Side-chain substitutions in an antibody Fv designed against a Parasphingopyxis DUF4878 protein

The site on this DUF4878 domain-containing protein from Parasphingopyxis posed a mixed chemical problem: an antibody had to accommodate helices bearing both nonpolar and charged side chains, an acidic strand and a lysine-containing N-terminal loop.

Target sequence: MKSLFKFFAPVLFAVAAACSGGGGGGPGDVVEDFNMALAEGDVDAAIEHIQPSQRDAVRPKLEMVAPMAASQLEAQGGIDSIEVTNEEISEDGNTATVSYTVTFGNGETSEDQDTLTMVDGTWYVGMEG

Starting Fv, numbered sequentially along each chain: VH: DVQLQESGPGLVKPSQSLSLTCTVTGYLDFGADYSNWIRQFPGNKLEWMGYIRNTGITSYNPSLKSRISITRDTSKNQFFLQLNSVTTEDTATYYCAIDEFGLEYWGQGTLVTVSA VL: DIVLTQSPTIMSVSPGEKVTLTCSASSSIKSYQLYWYQQKPGSSPKVWIYSTSILASGVPARFSGSGSGTSYSLTISSMEAEDAASYFCLQGSQTTATFGGGTKLELK

Predicted complex (target, then binder):
Amino acid sequence: MKSLFKFFAPVLFAVAAACSGGGGGGPGDVVEDFNMALAEGDVDAAIEHIQPSQRDAVRPKLEMVAPMAASQLEAQGGIDSIEVTNEEISEDGNTATVSYTVTFGNGETSEDQDTLTMVDGTWYVGMEG
Amino acid sequence: DVQLQESGPGLVKPSQSLSLTCTVTGYLDFGADYSNWIRQFPGNKLEWMGYIRNTGITSYNPSLKSRISITRDTSKNQFFLQLNSVTTEDTATYYCAIDEFGLEYWGQGTLVTVSA
Amino acid sequence: DIVLTQSPTIMSVSPGEKVTLTCSASSSIKSYQLYWYQQKPGSSPKVWIYSTSILASGVPARFSGSGSGTSYSLTISSMEAEDAASYFCLQGSQTTATFGGGTKLELK
Repeated sequence: MKSLFKFFAPVLFAVAAACSGGGGGGPGDVVEDFNMALAEGDVDAAIEHIQPSQRDAVRPKLEMVAPMAASQLEAQGGIDSIEVTNEEISEDGNTATVSYTVTFGNGETSEDQDTLTMVDGTWYVGMEG
Repeated sequence: DVQLQESGPGLVKPSQSLSLTCTVTGYLDFGADYSNWIRQFPGNKLEWMGYIRNTGITSYNPSLKSRISITRDTSKNQFFLQLNSVTTEDTATYYCAIDEFGLEYWGQGTLVTVSA
Repeated sequence: DIVLTQSPTIMSVSPGEKVTLTCSASSSIKSYQLYWYQQKPGSSPKVWIYSTSILASGVPARFSGSGSGTSYSLTISSMEAEDAASYFCLQGSQTTATFGGGTKLELK
């Protein structure tokens, strides 16, 4: 069984190469913002990365996962870095897969992937059903 | 609501392959990415067998890794178990399950008997 | 591989009594890795406690979980008839999961 919650690639790779203040629109950016919000326990910020039609069903799940995420991060020494290793957008432009590596403060690493869906010009975490 | 249903043959002969289908109905609101097979032996012990992610990445119990394959068909909301070279010790109730944060959704289970 | 040991295999408890079910790991694990499942006859397992101490939705407040390192427990403050079931611990890692052998909790 994988980790209880997803760690995301830092927008930092896409945005910090930019040190230029990348816009929060690409799939990698969304993955980082979502997982950073969960890591901070900020469910109000995290839910903004979920499609509006899904938010009522998803919010209770985020509220449950946030303390699990906090406990796991504390045990691993926090997040040292997240690196996006691949960003693949489907041919129709409507789905994306983001691959990333998380390095924790204790030196452990985790590799993971998140999937995203484009809705009305905005990327959201998760797949439509 | 999310609903899972196992299907497949209830009787398999030794040395053959066990094949099961899990059919998932309902909408998954949040990256419920891990589709699992778990079995329960006579005597009630549970064994996690493996998972497949919506990306196709798999992970298997090391005790089964030479015999197990888990695959999926996203067009039909199904995922599959194949266990090769079965023996009578593979007789168990087989469950499919989805892990969001800790194996929340389970099928009702299907008994597979391995017998000559 | 982590081995989770639950003893005894069967425990009989009178109504109203405190119940403590234990789960021992063969080596130290993180508390966020440890889960509990309840199973009644004829039904599939249900997640009962996440990450050592977080109760699943609908679990009565008389249940609690605790532990660290190699020693984990599920506690029922006052046994009710509906609590009679089998209870399994599970340890989950990034790539694998391991169940304990289970304890069948019976009403005396």

All structures were predicted and all effects came from comparing computed interfaces, not from measurement.

In step 1, with heavy-chain Tyr27Glu + light-chain Ser93Lys, the binder was predicted to bind more avidly, and both substitutions were kept. Heavy-chain Tyr27, in CDR-H1, had grazed target Gly129, and the glutamate grazed target Met127 and Glu128; light-chain position 93 had no stable contact either way. As the binder shifted, heavy-chain Phe30 met target Lys61 and heavy-chain Arg53 hydrogen-bonded to the target Glu111 backbone. Target Lys6 lost both its salt bridge to heavy-chain Asp33 and its unfavorable proximity to heavy-chain Arg53.

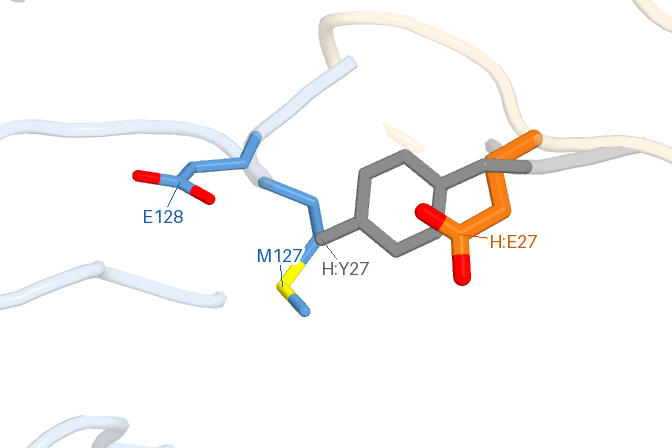
Heavy-chain Tyr27Glu near target Met127 and Glu128, with the old binder overlaid on the new pose (old side chain gray, new orange, target blue). Throughout, dashed lines are the polar contacts of just the one model drawn; the text counts only contacts that most of the models share.

In step 2, heavy-chain Asp99Glu appeared to leave the modelled binder no better or worse, and was not kept. The CDR-H3 aspartate had brushed target Phe5 and Lys6. The longer glutamate lay against target Phe7 and hydrogen-bonded to the backbone there and at Phe8, without evident benefit.

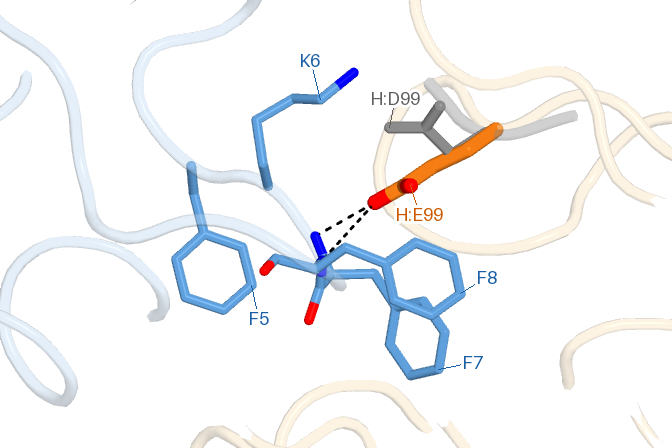
Heavy-chain Asp99Glu with target Phe5, Lys6, Phe7 and Phe8.

Judged against the running best, heavy-chain Glu27Tyr in step 3 conferred diminished predicted binding, so the glutamate stayed. The restored tyrosine found no lasting partner. Heavy-chain Phe101 gained target Met68, but the salt bridge from heavy-chain Asp29 to target Lys61 disappeared, as did the hydrogen bond from heavy-chain Arg53 to target Glu111. This isolated reversal suggested that the glutamate helped indirectly.

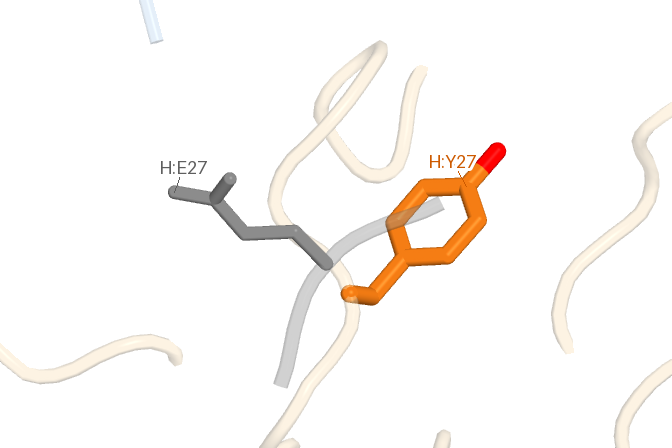
Heavy-chain Glu27Tyr, with the old binder overlaid on the new pose.

When heavy-chain Phe30Leu was introduced in step 4, binding was expected to stay about the same, and phenylalanine was retained. Its ring had rested against target Phe34, Ile50, Val58, Lys61 and Leu62, whereas leucine reached only Val58. The contacts did not explain why this loss was tolerated.

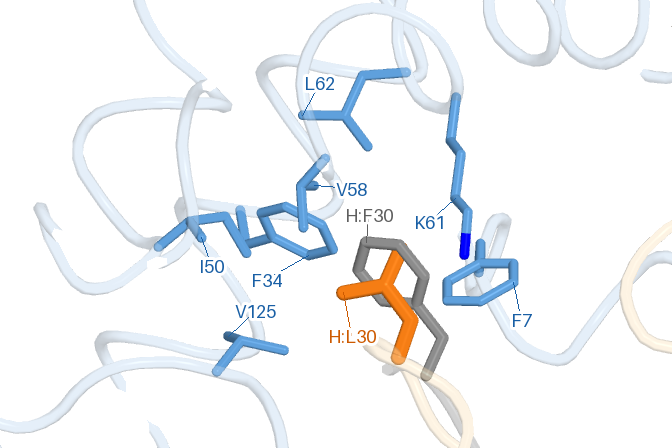
Heavy-chain Phe30Leu with target Phe34, Ile50, Val58, Lys61 and Leu62.

Introducing heavy-chain Asp33Ala + light-chain Tyr50Pro in step 5 greatly lowered predicted affinity, and the pair was dropped. The aspartate had sat near the like charge of target Asp112, and the framework tyrosine had covered target Met64 and Met68. The variant could not be placed reliably. Proline may have removed useful aromatic packing or strained the backbone, but its effect was not isolated.

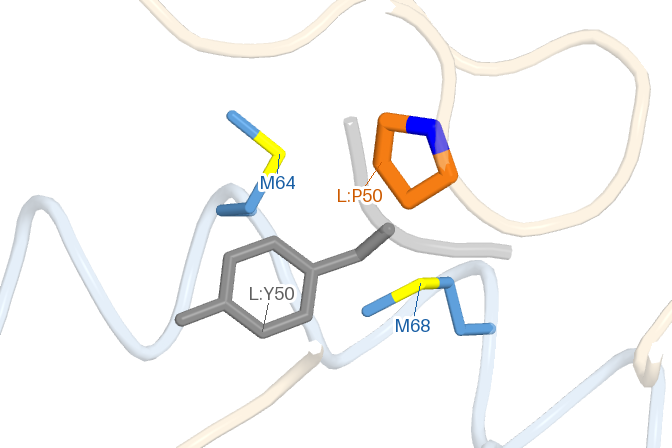
Light-chain Tyr50Pro with target Met64 and Met68.

With light-chain Gln94Ser + Ala97Ser in step 6, the binder was computed to bind more tightly and became the running best. The original CDR-L3 residues had skimmed the target's N-terminal loop, glutamine at Met1 to Ser3 and alanine at Leu4. The pose changed and neither serine held a persistent contact, leaving the gain unexplained.

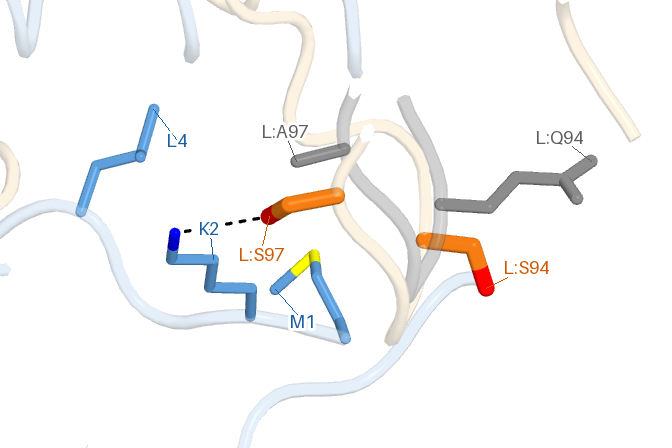
Light-chain Gln94Ser + Ala97Ser with target Met1, Lys2 and Leu4.

In step 7, heavy-chain Asp33Thr + light-chain Tyr32Leu + light-chain Ser51Phe appeared to leave the modelled binder far worse at binding, and all were discarded. The aspartate had neighbored target Asp112, the CDR-L1 tyrosine had lain against target Leu4, Ser71, Gln72 and Ala75, and the serine had just reached target Met68. No dependable pose emerged. Loss of the tyrosine ring or crowding by phenylalanine were plausible but unseparated causes.

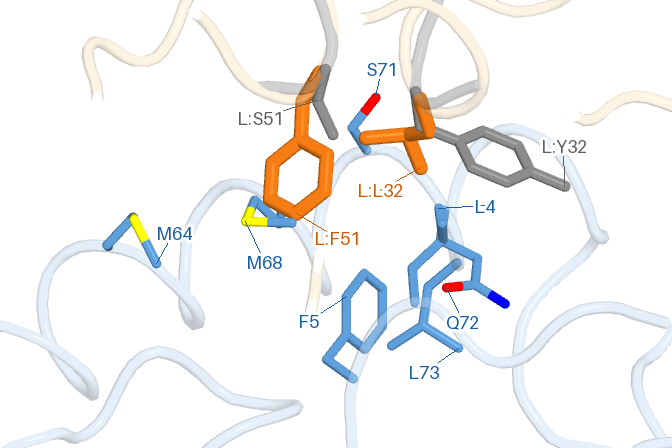
Light-chain Tyr32Leu + Ser51Phe overlaid on the earlier pose, with target Leu4, Met68, Ser71 and Gln72.

Relative to the running best, light-chain Thr95Ser in step 8 conferred essentially no change in predicted binding and was set aside. Removing the methyl group exchanged a glancing contact with target Met1 for one with Lys2. The binder shifted and heavy-chain Asp29 gained a main-chain hydrogen bond with target Met127, to no apparent advantage.

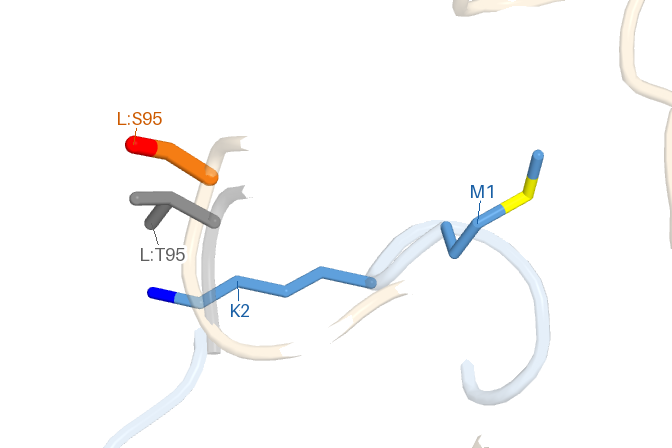
Light-chain Thr95Ser with target Met1 and Lys2.

When heavy-chain Leu28Met + heavy-chain Phe101Tyr + light-chain Ile54Gly were introduced in step 9, binding was expected to weaken sharply, and none was kept. The leucine had lacked a stable contact, but the phenylalanine had engaged target Lys61, Met64 and Val65, and the isoleucine target Pro67 and Met68. The variant's placement was uncertain. Adding a hydroxyl or deleting a side chain may have suited this largely nonpolar surface poorly.

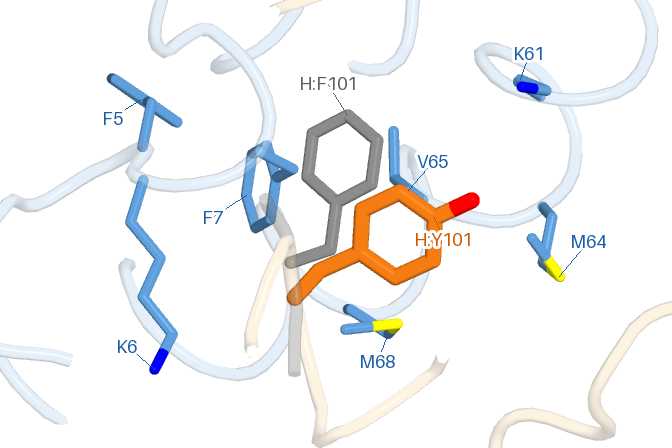
Heavy-chain Phe101Tyr with target Lys61, Met64, Val65 and Met68.

Introducing light-chain Ile54Met in step 10 lowered predicted affinity, so isoleucine remained. Both side chains, in CDR-L2, lay against target Pro67 and Met68, although the pose moved. With the partners unchanged, one possible reason was that flexible methionine cost more to immobilize than branched isoleucine.

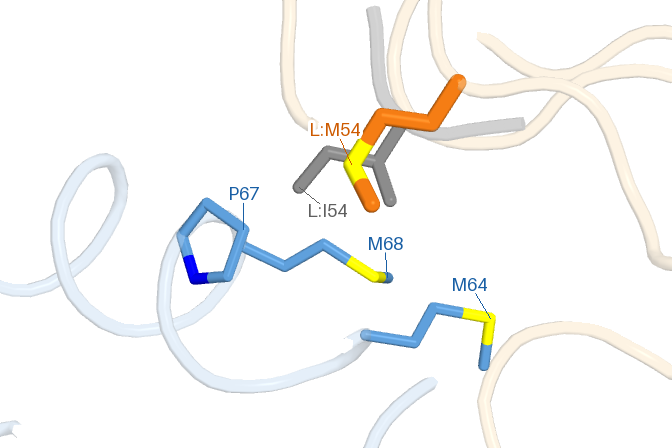
Light-chain Ile54Met with target Met64, Pro67 and Met68.

With light-chain Ser97Tyr in step 11, the binder was predicted to bind much as before, and serine was retained. Despite a shift in pose, neither residue engaged the target consistently, so the added ring apparently found nothing useful to cover.

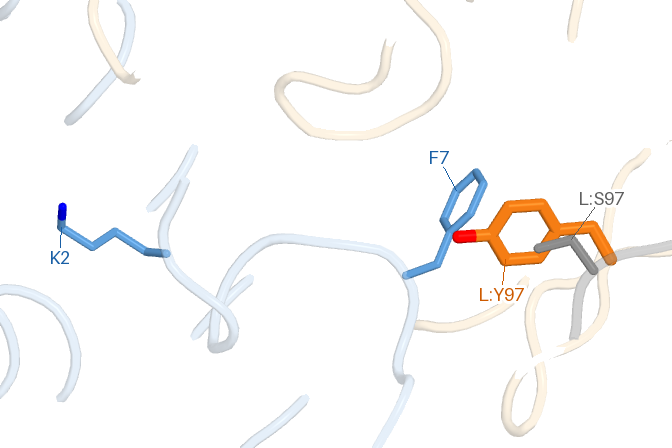
Light-chain Ser97Tyr with target Lys2 and Phe7.

In step 12, heavy-chain Asp29Ile appeared to leave the modelled binder better at binding, and was carried forward. The CDR-H1 aspartate had touched target Val58 and formed a salt bridge with target Lys61. Isoleucine packed against target Gln54 and Val58 and made a main-chain hydrogen bond with target Met127, while heavy-chain Glu100 settled against target Lys61 in the altered pose. Since that hydrogen bond had brought no gain in step 8, nonpolar packing seemed the likelier cause.

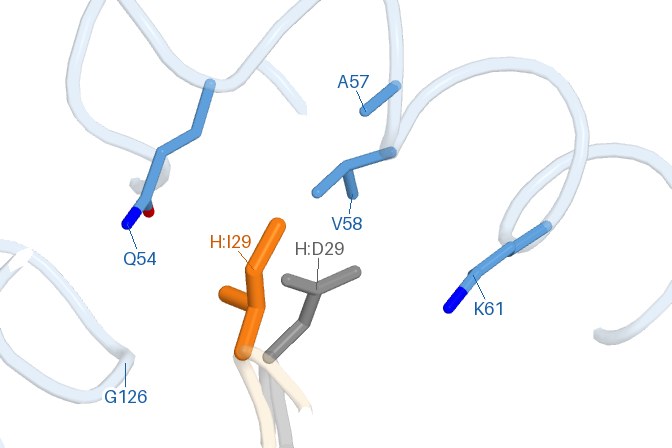
Heavy-chain Asp29Ile with target Gln54, Ala57, Val58 and Lys61.

Judged against the running best, heavy-chain Ile57Leu + heavy-chain Asp99Glu + light-chain Ile54Phe in step 13 conferred improved predicted binding, and all were adopted. The leucine newly grazed target Glu111, the glutamate met target Leu4 where aspartate had met Met1, and the phenylalanine extended from target Pro67 and Met68 to Ser71. As the binder moved, heavy-chain Asn54 and Thr55 engaged target Asp112, and heavy-chain Phe101 exchanged target Met64 for Phe34. Packing was lost between heavy-chain Glu100 and target Lys61, and between light-chain Tyr32 and target Ser71. A rigid ring may have covered the helix better than isoleucine or methionine, but no substitution could be credited alone.

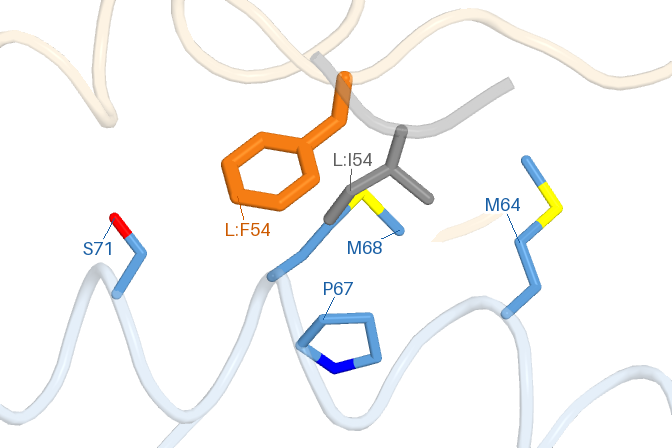
Light-chain Ile54Phe with target Met64, Pro67, Met68 and Ser71.

When heavy-chain Phe101Gly + light-chain Ser94Gly were introduced in step 14, binding was expected to stay about the same, and the running best stood. The CDR-H3 ring had nestled among target Phe34, Leu38, Lys61, Leu62 and Val65, whereas glycine only brushed target Phe7 and Val65. Light-chain position 94 remained at the fringe of the target's N-terminus. The contacts did not account for so mild a result.

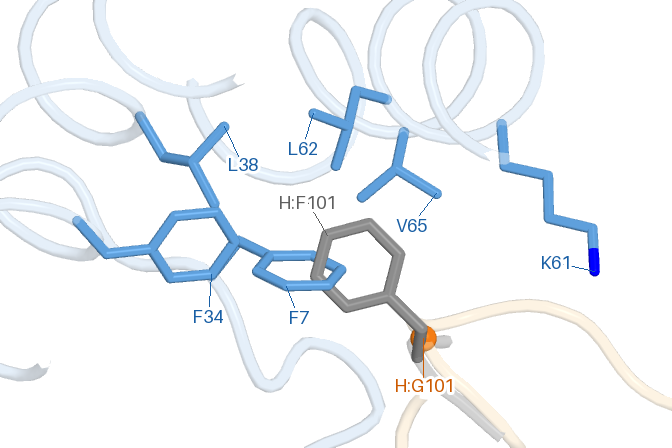
Heavy-chain Phe101Gly with target Phe7, Phe34, Leu38, Lys61, Leu62 and Val65.

Introducing light-chain Tyr32His + Ser94Val + Thr95Ile in step 15 lowered predicted affinity steeply, and the set was rejected. The tyrosine had lain along target Gln72, Ala75 and Gln76; in the rearranged complex, histidine instead touched and hydrogen-bonded to target Ser110. Valine made only marginal contacts and isoleucine no lasting ones. Light-chain Ser51 gained a hydrogen bond to target Gln72, but light-chain Tyr50 and Phe54 lost target Met64 and Pro67, respectively. Poorer coverage of the helical surface was a likely cause.

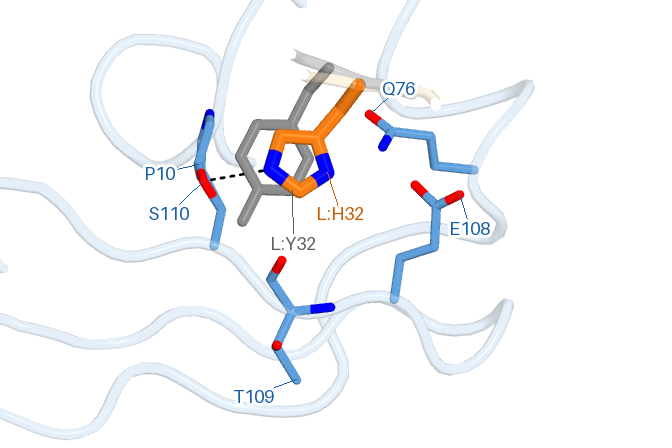
Light-chain Tyr32His with target Gln76, Glu108, Thr109 and Ser110, the old binder overlaid on the new pose.

With heavy-chain Leu57Arg in step 16, the binder was predicted to bind more avidly, and the substitution was kept. Where the CDR-H2 leucine had merely grazed target Glu111, arginine formed a salt bridge with it. Charge pairing on the acidic strand presumably outweighed the lost contacts of heavy-chain Asn54 and Thr55 with target Asp112.

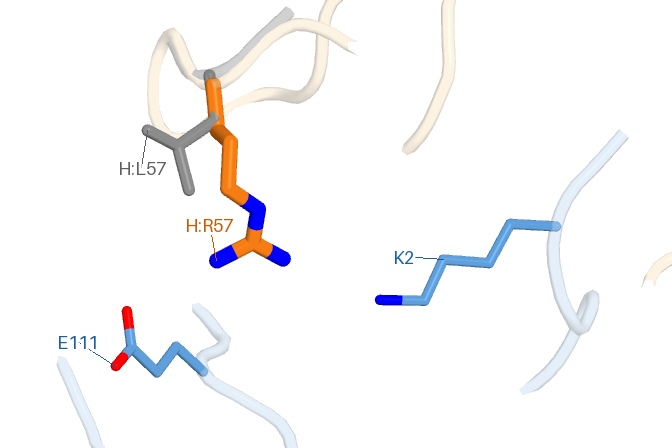
Heavy-chain Leu57Arg with target Lys2 and Glu111.

This design was the best overall, with a confidently modelled interface and far better predicted binding than the start. It carried heavy-chain Tyr27Glu + Asp29Ile + Ile57Arg + Asp99Glu and light-chain Ile54Phe + Ser93Lys + Gln94Ser + Ala97Ser.

Final sequence: VH: DVQLQESGPGLVKPSQSLSLTCTVTGELIFGADYSNWIRQFPGNKLEWMGYIRNTGRTSYNPSLKSRISITRDTSKNQFFLQLNSVTTEDTATYYCAIEEFGLEYWGQGTLVTVSA VL: DIVLTQSPTIMSVSPGEKVTLTCSASSSIKSYQLYWYQQKPGSSPKVWIYSTSFLASGVPARFSGSGSGTSYSLTISSMEAEDAASYFCLQGKSTTSTFGGGTKLELK

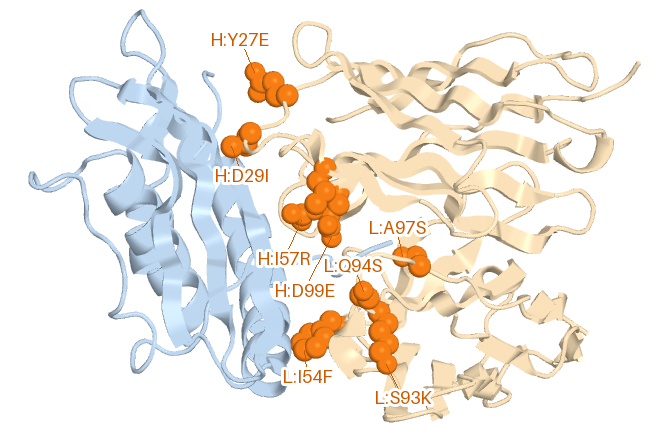
The final complex, with the target pale blue, the binder pale orange and side chains that differ from the start as orange spheres.

Overall, the predictions favored nonpolar coverage of the target's helices and positive charge beside its acidic strand. Single substitutions supported heavy-chain Ile29 against target Val58, heavy-chain Arg57 opposite target Glu111, and glutamate over tyrosine at the peripheral heavy-chain position 27. Aromatic light-chain Tyr32, Tyr50 and Phe54 covered the target from Met64 to Gln76, although the evidence for each came from combined substitutions. Heavy-chain Asp33, Arg53 and Glu100 supplied salt bridges to target Lys6, Asp112 and Lys61, respectively. Heavy-chain Phe30 and Phe101 packed extensively, yet variants with smaller residues there fared about as well, so contact alone did not establish need. The predictions disfavored methionine at light-chain position 54 and, most strongly, combinations that replaced light-chain Tyr32 or Tyr50 or reduced light-chain position 54 to glycine.